Scientist: This site mixes small nonpolar side chains and exposed strand backbone with charged residues, on both strands and a helix. How does an antibody cover the greasy parts while satisfying the polar groups it takes away from water? The target is an anti-sigma factor antagonist from Rhizocola hellebori.

Target sequence: MYVEAAIQAAHTASVRIVGELTFESVAEAREQLRALIDAGCRHLVVDIGRLDFCDSTGLGLLLQLRAELIDGAGCLELRGAHGQPRRILDITGAHILFTAAERHRTTSPATSSGRMGVGSH

Starting antibody Fv: VH: EVQLQQSGAELARPGASVKLSCKASGYTFTSYWLQWVKQRPGQGLEWIGAIYPKYDDTRYIQNFKGKATLTADKSSSTAYMQLSSLASEDSAVYYCARGPWIGLRNGEDYWGQGTSVTVSS VL: DIVMTQSPASLSMAIGEKVTIRCITSTDVLGFFNWYQQKPGEPPKLLISETTKLQPGVPSRFSSSGYGTDFVFTIENMLSEDVADYYCLQALFLPSTFGGGTKLEIK

This is the structural model for those sequences.
């Protein structure tokens, strides 16, 4: 599992999570996403199009970070959900929490996929 | 103890190819980006590219696309860099390093000893 | 690719003087910024990560500050052992880039 980031606008980062978000990998993902928030990002656009698997711990991380960002007048959007991660979002009803941000995509012709940087070490 | 052990010095003719190796030990090779860096005599450091061995994902600086090819052998914990179409400007010391992160884990940065490549007619 | 502009390219300082090296990025990297020292015949050594985090064993006379695109590295009270080349690196994006380097010498 690795995370890539790009800065899209002031306080807005687009991030891609690659691989698996599970009990074994969630600590690493939390560390990297937390570093972006602590560095001043208030809006995270999280691309999970290359996320192959997500367990309840992984979903819990995304929900926790969303709640923290909302409490700070920010947000967390999810994009590119498919396969097993999409099924988990649908089964848990969690997709409702993230779909509100997608309603504005049809009114923004300049909507683009996020530009990704890297996390490594 | 984390170690990155690089292959020995290379002497090559213009137009040839060389393949450098970097054997990792003391950490989970597949879970970290491994980067490659060039340094010509008396010159600065040039970042070449990085590989994430678990997925064979690669990133390159534009100037090294087509020049450098990064691969990894997960079973031997060894990263490789092939340099093609060698010219005199490819004469340098090449380092492997456990690469940059969004947020470094607690001061962990490791470098190989470097491999000298000499291209002469 | 992100451009890193490091200055000065060389610097001669007396022992006990303050050393200042600056790097400017072509894009906002927040606080994800590293500084490296390199002595002749050796690989680079990470001194500072995430702008302000000194690595274990690095003396407190080394420091750095900055955010976004403008970063400063400082050595208080230069010692003869500080003679080396110094490089900045942005650590937010791949591909990454080094600054052009600063050669630090004793006056």
């Amino acid at each position: 599992m690795y995370v890539e980031a790009a800065i899209q606008a002031a306080h807005t980062a687009s991030v891609r999570i690659v691989g698996e978000l599970t009990f074994e990998s969630v600590a690493e993902a939390r560390e990297q996403l937390r570093a972006l928030i602590d560095a001043g990002c208030r809006h995270l656009v999280v691309d999970i199009g290359r996320l192959d698997f997500c367990d309840s711990t992984g979903l819990g991380l995304l929900l926790q970070l969303r709640a923290e960002l909302i409490d700070g007048a920010g947000c967390l959007e999810l994009r590119g959900a498919h396969g097993q991660p999409r099924r988990i979002l649908d089964i848990t009803g969690a997709h409702i929490l993230f779909t509100a941000a997608e309603r504005h995509r049809t009114t923004s012709p300049a909507t683009s996929s996020g530009r990704m940087g890297v996390g490594s070490h | 103890e984390v170690q990155l052990q690089q292959s020995g010095a290379e002497l090559a003719r213009p137009g040839a190819s060389v393949k450098l190796s970097c054997k990792a030990s003391g950490y989970t090779f597949t879970s970290y980006w491994l980067q490659w860096v060039k340094q010509r005599p008396g010159q600065g450091l040039e970042w070449i590219g990085a590989i994430y061995p678990k997925y064979d994902d690669t990133r390159y600086i534009q100037n090294f696309k087509g020049k450098a090819t990064l691969t990894a052998d997960k079973s031997s914990s060894t990263a490789y860099m092939q340099l093609s179409s060698l010219a005199s400007e490819d004469s340098a010391v090449y380092y492997c390093a456990r690469g940059p992160w969004i947020g470094l884990r607690n001061g962990e940065d490791y470098w190989g000893q470097g491999t000298s490549v000499t291209v002469s007619s | 690719d992100i451009v890193m502009t490091q200055s000065p390219a060389s610097l001669s300082m007396a022992i006990g003087e303050k050393v200042t090296i600056r790097c400017i990025t072509s894009t906002d990297v927040l606080g994800f910024f590293n500084w490296y020292q390199q002595k002749p015949g050796e690989p680079p050594k990470l001194l500072i990560s995430e702008t302000t985090k000194l690595q274990p064993g690095v003396p407190s006379r080394f420091s750095s500050s900055g955010y976004g695109t403008d970063f400063v590295f400082t050595i208080e009270n230069m010692l003869s052992e500080d003679v080396a080349d110094y490089y900045c690196l942005q650590a937010l994006f791949l591909p990454s880039t080094f600054g052009g380097g600063t050669k630090l010498e004793i006056k």

Colleague: Every effect on binding here is estimated from modeled structures, with no experimental test. H: and L: mark the antibody's heavy and light chains, numbered sequentially along each, and target residues have no prefix.

In the starting design, our first baseline, H:W33 and CDR-H2 gather around the target's M1 and Y2. The light chain lies against A6, I7 and the helix bearing A35, L36 and A39.

Scientist: Take H:Y52W. The tyrosine in CDR-H2 hydrogen-bonds to the M1 backbone and rests against Y2. What does a larger ring do?

Colleague: Predicted affinity decreases sharply, so the baseline stays. No reliable binding pose emerges. Tryptophan is still aromatic, but it lacks the hydroxyl and may be too broad to fit beside Y2.

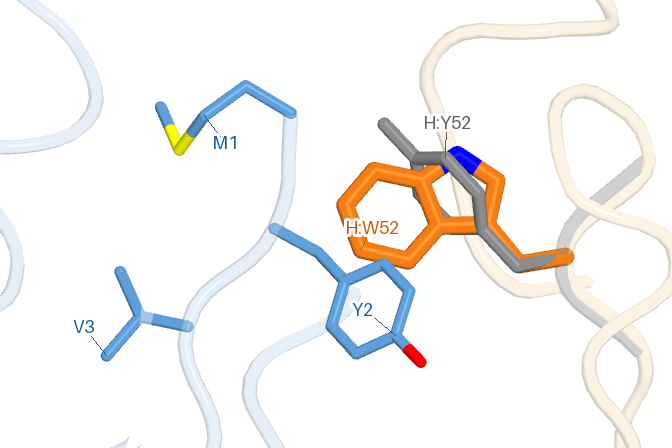
H:Y52W is overlaid on the baseline pose near M1, Y2 and V3, with the old side chain gray, the new one orange and target residues blue. Here and below, any dashes link polar atoms that lie close in one sampled model; the text counts only contacts that most of the models share.

Scientist: What about H:Y32W, H:Y52E and H:D57Y together? H:Y32 has no stable contact and H:Y52 holds M1 and Y2. H:D57 packs against Y2, hydrogen-bonds to it and forms a salt bridge with R50.

Colleague: There is a large decrease in predicted affinity, and we keep the baseline. The complex has no dependable arrangement. Removing both a ring and an acid beside Y2 could explain it, though the three effects cannot be separated.

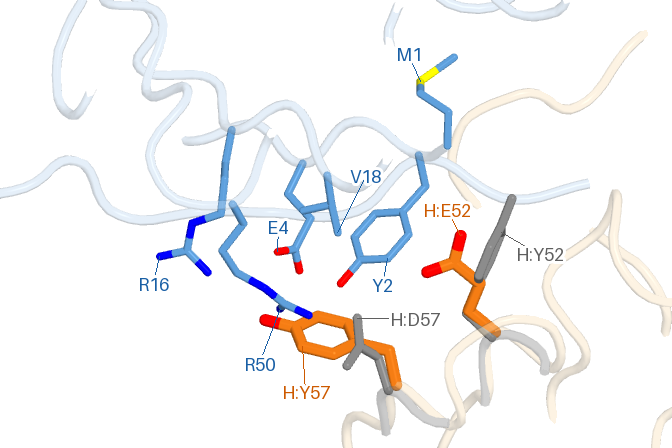
H:D57Y and H:Y52E are overlaid on the baseline pose near M1, Y2 and R50.

Scientist: Consider H:Y55R, H:D57E and L:L94A. H:Y55 hydrogen-bonds to the M1 backbone and covers M1, Y2, V18 and G19. H:D57 engages Y2 and R50, while L:L94 has no lasting partner.

Colleague: Predicted affinity decreases steeply, and none is kept. The antibody's placement becomes uncertain. Arginine may cover that largely nonpolar patch poorly, and glutamate, although still acidic, may overreach the aspartate's partners.

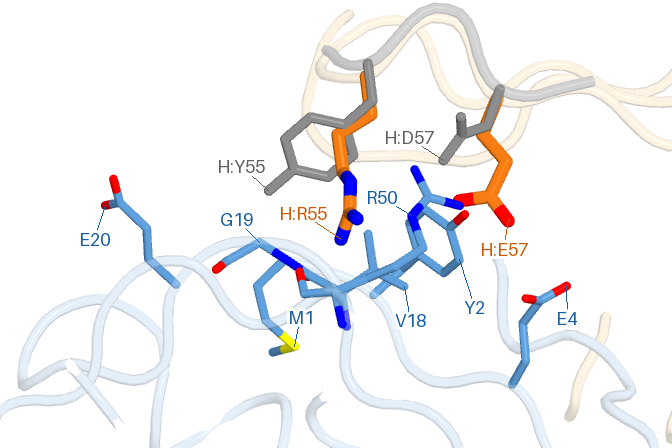
H:Y55R and H:D57E are overlaid on the baseline pose near M1, Y2, V18 and R50.

Scientist: And L:L94S alone, replacing that unengaged leucine in CDR-L3?

Colleague: Predicted affinity increases, making this the baseline. The serine only grazes E4, the pose shifts, and H:I102 loses its packing against L36. A small polar residue may suit the acidic neighbor better, but so faint a contact does not establish the cause.

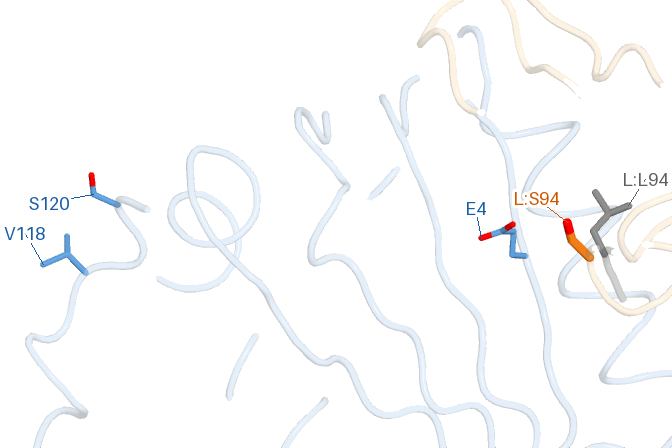
L:L94S is shown with E4, V118 and S120.

Scientist: H:E108R reverses a charge in CDR-H3, where the glutamate makes no steady contact. Does that matter?

Colleague: Predicted affinity is essentially unchanged, as the baseline remains. Arginine finds no partner either, so this charge probably sits too far away to count.

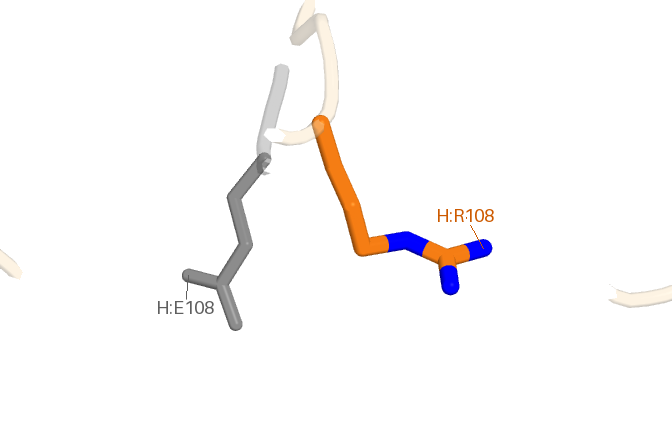
H:E108R is shown with no target residue close enough to draw.

Scientist: How about H:Y52L, H:N106D and L:F32K? H:Y52 holds M1 and Y2, H:N106 brushes E31, and L:F32 in CDR-L1 lies on A35 and L36.

Colleague: The combination greatly decreases predicted affinity and is dropped. No trustworthy pose remains. Leucine cannot supply the tyrosine's hydrogen bond, and lysine brings a charge to a nonpolar helix face, so either could be responsible.

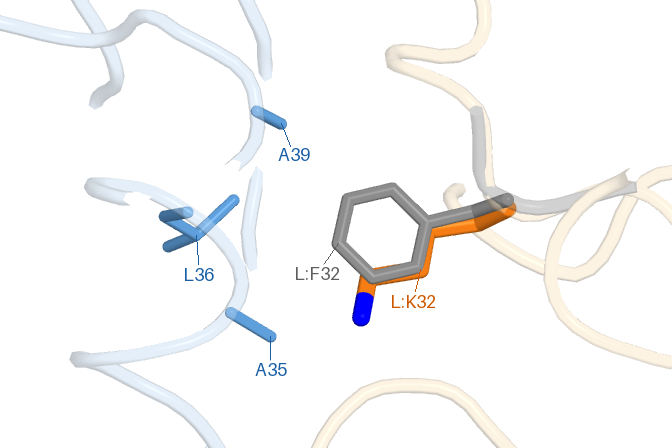
L:F32K is overlaid on the baseline pose near A35, L36 and A39.

Scientist: What does H:Y55K do by itself? That tyrosine bonds to the M1 backbone and spans M1, Y2, V18 and G19.

Colleague: Predicted affinity decreases drastically, so tyrosine stays. The binding geometry is left unresolved. A thin, flexible, charged chain probably cannot replace a flat ring that both covers the surface and offers a hydrogen bond.

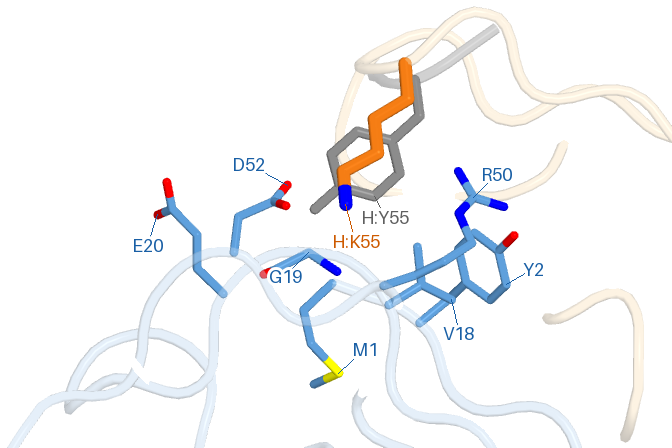
H:Y55K is overlaid on the baseline pose near M1, Y2, V18 and G19.

Scientist: H:R105S shortens a CDR-H3 arginine that has no consistent contact with the target. What follows?

Colleague: A decrease in predicted affinity, and the arginine is retained. Serine has no steady contact either, so contacts do not explain it. The arginine might influence loop shape or attract the helix's acids from a distance.

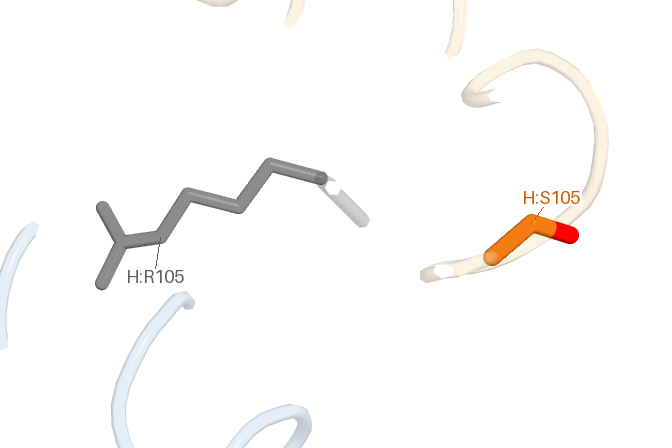
H:R105S is shown with the old binder overlaid on the new pose and no target residue close enough to draw.

Scientist: Now pair H:I102K with H:N106D, both in CDR-H3. The isoleucine has no steady contact in this baseline, and the asparagine just skims E31.

Colleague: Here predicted affinity increases, and both enter the baseline. H:K102 makes a hydrogen bond with Q32 involving backbone, H:D106 has no stable contact, and H:Y55 gains a hydrogen bond to E20. Lysine plausibly suits this polar, acidic stretch of helix, but the gain belongs to the pair.

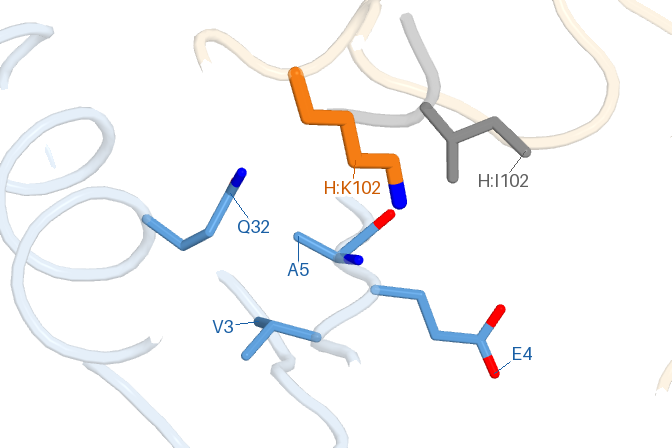
H:I102K is shown near V3, E4, A5 and Q32, with the old binder overlaid on the new pose.

Scientist: What of H:Y52I, H:Y55N and L:L92R? Both tyrosines bond to the M1 backbone and pack on Y2, with H:Y55 also reaching V18, G19 and E20. L:L92 in CDR-L3 leans on I7.

Colleague: Predicted affinity decreases by a wide margin, so the baseline holds. The antibody adopts a different pose, with neither new heavy-chain residue engaged. L:R92 forms a salt bridge with D47 and a backbone hydrogen bond with R50, but sits near the like charge of R79. These contacts apparently cannot replace the original ones.

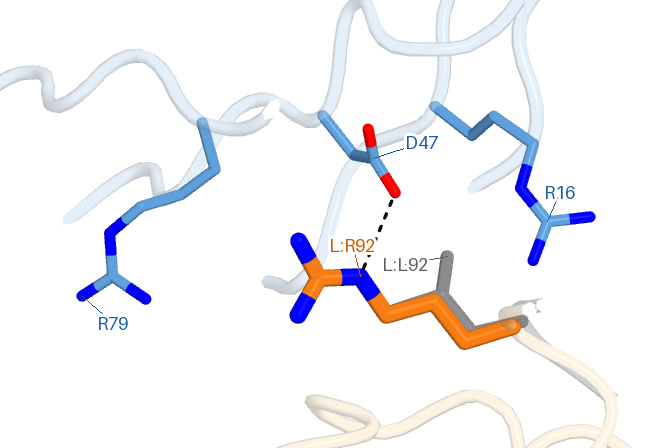
L:L92R is shown near R16, D47 and R79, with the old binder overlaid on the new pose.

Scientist: L:F93E puts an acid in place of the CDR-L3 ring that packs against A6 and I7. How does it fare?

Colleague: It strongly decreases predicted affinity and is set aside. The pose moves, leaving the glutamate in marginal contact with R50 and R79. H:Y55 loses its hydrogen bonds to M1 and E20, and H:R59 its bond to Y2. In this background, the ring may help keep the whole antibody aligned.

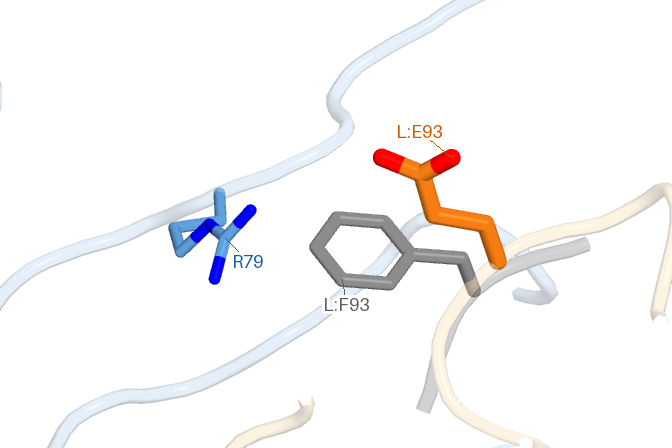
L:F93E is shown near R79, with the old binder overlaid on the new pose.

Scientist: Suppose L:F93E comes with H:W101N and L:G31I. The phenylalanine lies on A6 and I7, while the CDR-H3 tryptophan and CDR-L1 glycine have no regular contacts.

Colleague: Predicted affinity increases, and all three are carried forward. L:E93 packs against A6 and hydrogen-bonds to the I7 backbone, L:I31 rests on A39, and H:N101 lightly touches E28. Since the glutamate is unfavorable alone, one or both companions evidently change its setting. Perhaps the added packing on A39 holds it where it can reach the strand.

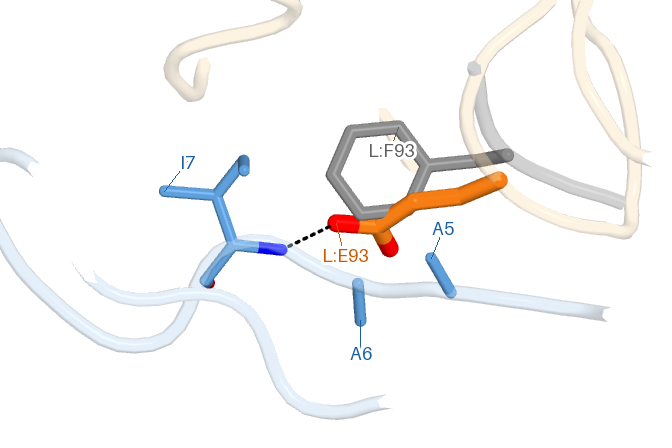
L:F93E is shown with A5, A6 and I7.

Scientist: What happens with H:Y52L and L:F32L? The tyrosine holds M1 and Y2, and the phenylalanine now covers A35, L36 and A39.

Colleague: The decrease in predicted affinity is severe, and both rings stay. No credible pose is found. Leucine preserves nonpolar character but offers neither a flat face nor a hydroxyl. Because H:Y52 changes too, we cannot tell whether L:F32 needs its ring.

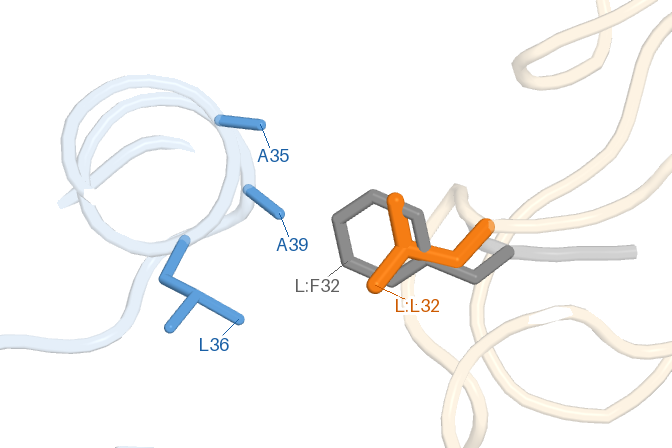
L:F32L is shown with A35, L36 and A39.

Scientist: And H:R105I with L:D28E? The arginine now packs against Q32, and the CDR-L1 aspartate makes glancing contact with I7.

Colleague: Predicted affinity decreases greatly, so neither is adopted. The docking becomes indeterminate. As with serine earlier, losing the long, positive side chain may hurt, though the lengthened acid could contribute.

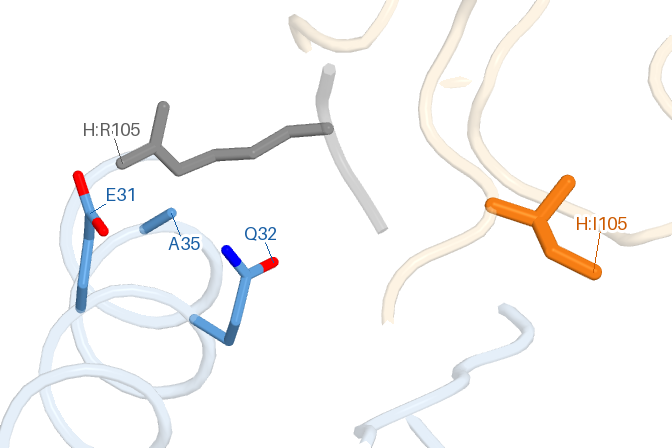
H:R105I is overlaid on the baseline pose near E31, Q32 and A35.

Scientist: Consider H:Y32H, L:F33V and L:S96R, in CDR-H1, CDR-L1 and CDR-L3. None of the original residues steadily touches the target.

Colleague: Together they increase predicted affinity and become the baseline. The new residues also lack steady contacts, but H:R105 gains a backbone hydrogen bond with Q32 and a salt bridge with D38. The effect is probably indirect, perhaps through the positioning of CDR-H3, and no single substitution can be credited.

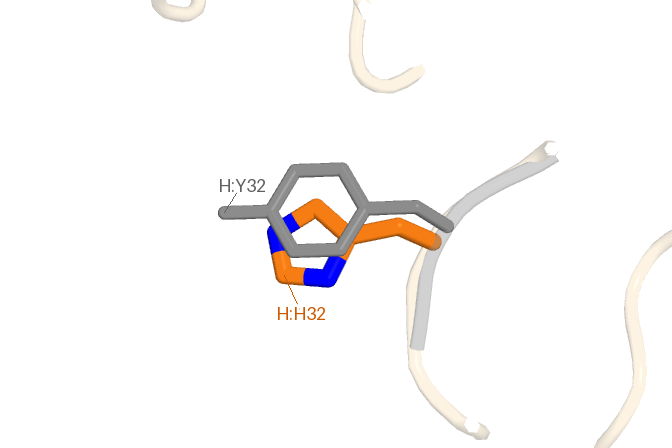
H:Y32H is shown with no target residue close enough to draw.

Scientist: How about H:D57N, H:G103I and L:L30I? H:D57 engages Y2 and R50, H:G103 in CDR-H3 grazes V3 and Q32, and L:L30 in CDR-L1 packs on I7 and A39.

Colleague: Predicted affinity decreases substantially, leaving the baseline in place. No convincing pose appears. Asparagine gives up the charge that pairs with R50, isoleucine may crowd the glycine's space, and branching nearer the backbone may disturb the fit at L:L30. Any of these could contribute.

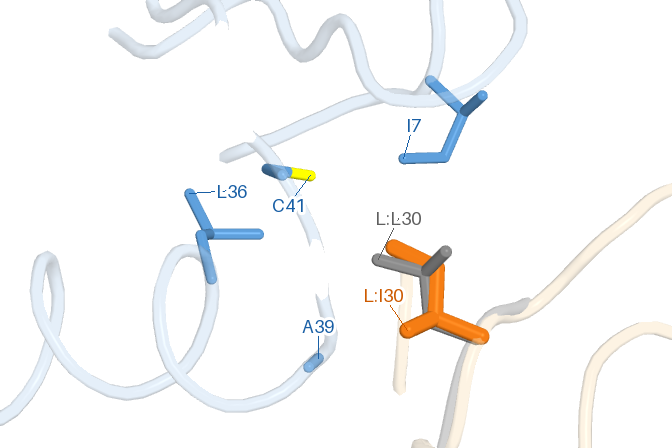
L:L30I is overlaid on the baseline pose near I7, L36, A39 and C41.

Scientist: Which design is best overall?

Colleague: The one combining H:Y32H, H:W101N, H:I102K, H:N106D, L:G31I, L:F33V, L:F93E, L:L94S and L:S96R. Its predicted affinity is far above the start's, and its interface is modeled with confidence.

Its sequences are: VH: EVQLQQSGAELARPGASVKLSCKASGYTFTSHWLQWVKQRPGQGLEWIGAIYPKYDDTRYIQNFKGKATLTADKSSSTAYMQLSSLASEDSAVYYCARGPNKGLRDGEDYWGQGTSVTVSS VL: DIVMTQSPASLSMAIGEKVTIRCITSTDVLIFVNWYQQKPGEPPKLLISETTKLQPGVPSRFSSSGYGTDFVFTIENMLSEDVADYYCLQALESPRTFGGGTKLEIK

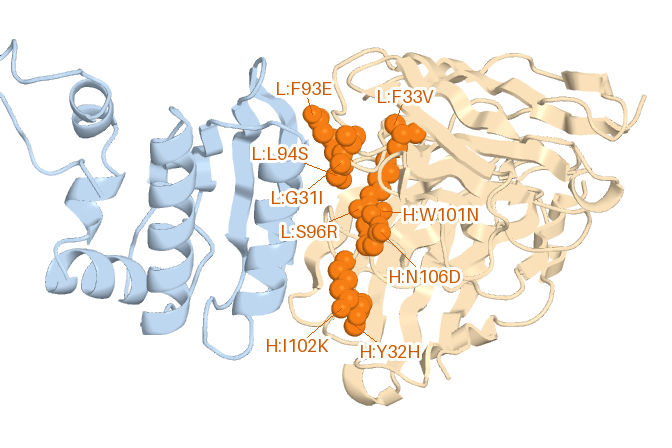
The whole final complex is shown with the target pale blue, the binder pale orange and side chains differing from the start as orange spheres.

Scientist: So what does this target want from a binder?

Colleague: The predictions favor aromatic rings around M1 and Y2: H:W33, and especially H:Y52 and H:Y55, which add hydrogen bonds to the M1 backbone. Beside them, acidic H:D57 pairs with R50 and basic H:R59 with E4.

Along the helix, they favor long positive side chains, H:K102 for E28 and H:R105 for D38, with nonpolar H:L104 against A5 and L36. Nonpolar L:L30, L:I31, L:F32 and L:L92 cover I7 and the A35, L36 and A39 face, while the framework residue L:Y67 bonds to the A39 backbone. Many of these roles rest on modeled contacts rather than isolated substitutions.

The predictions argue against replacing either CDR-H2 tyrosine or removing H:R105, and suggest caution with H:D57 and L:F32. They favor a small serine at L:S94, but support L:E93 only with its accompanying substitutions, so avoid introducing that acid alone.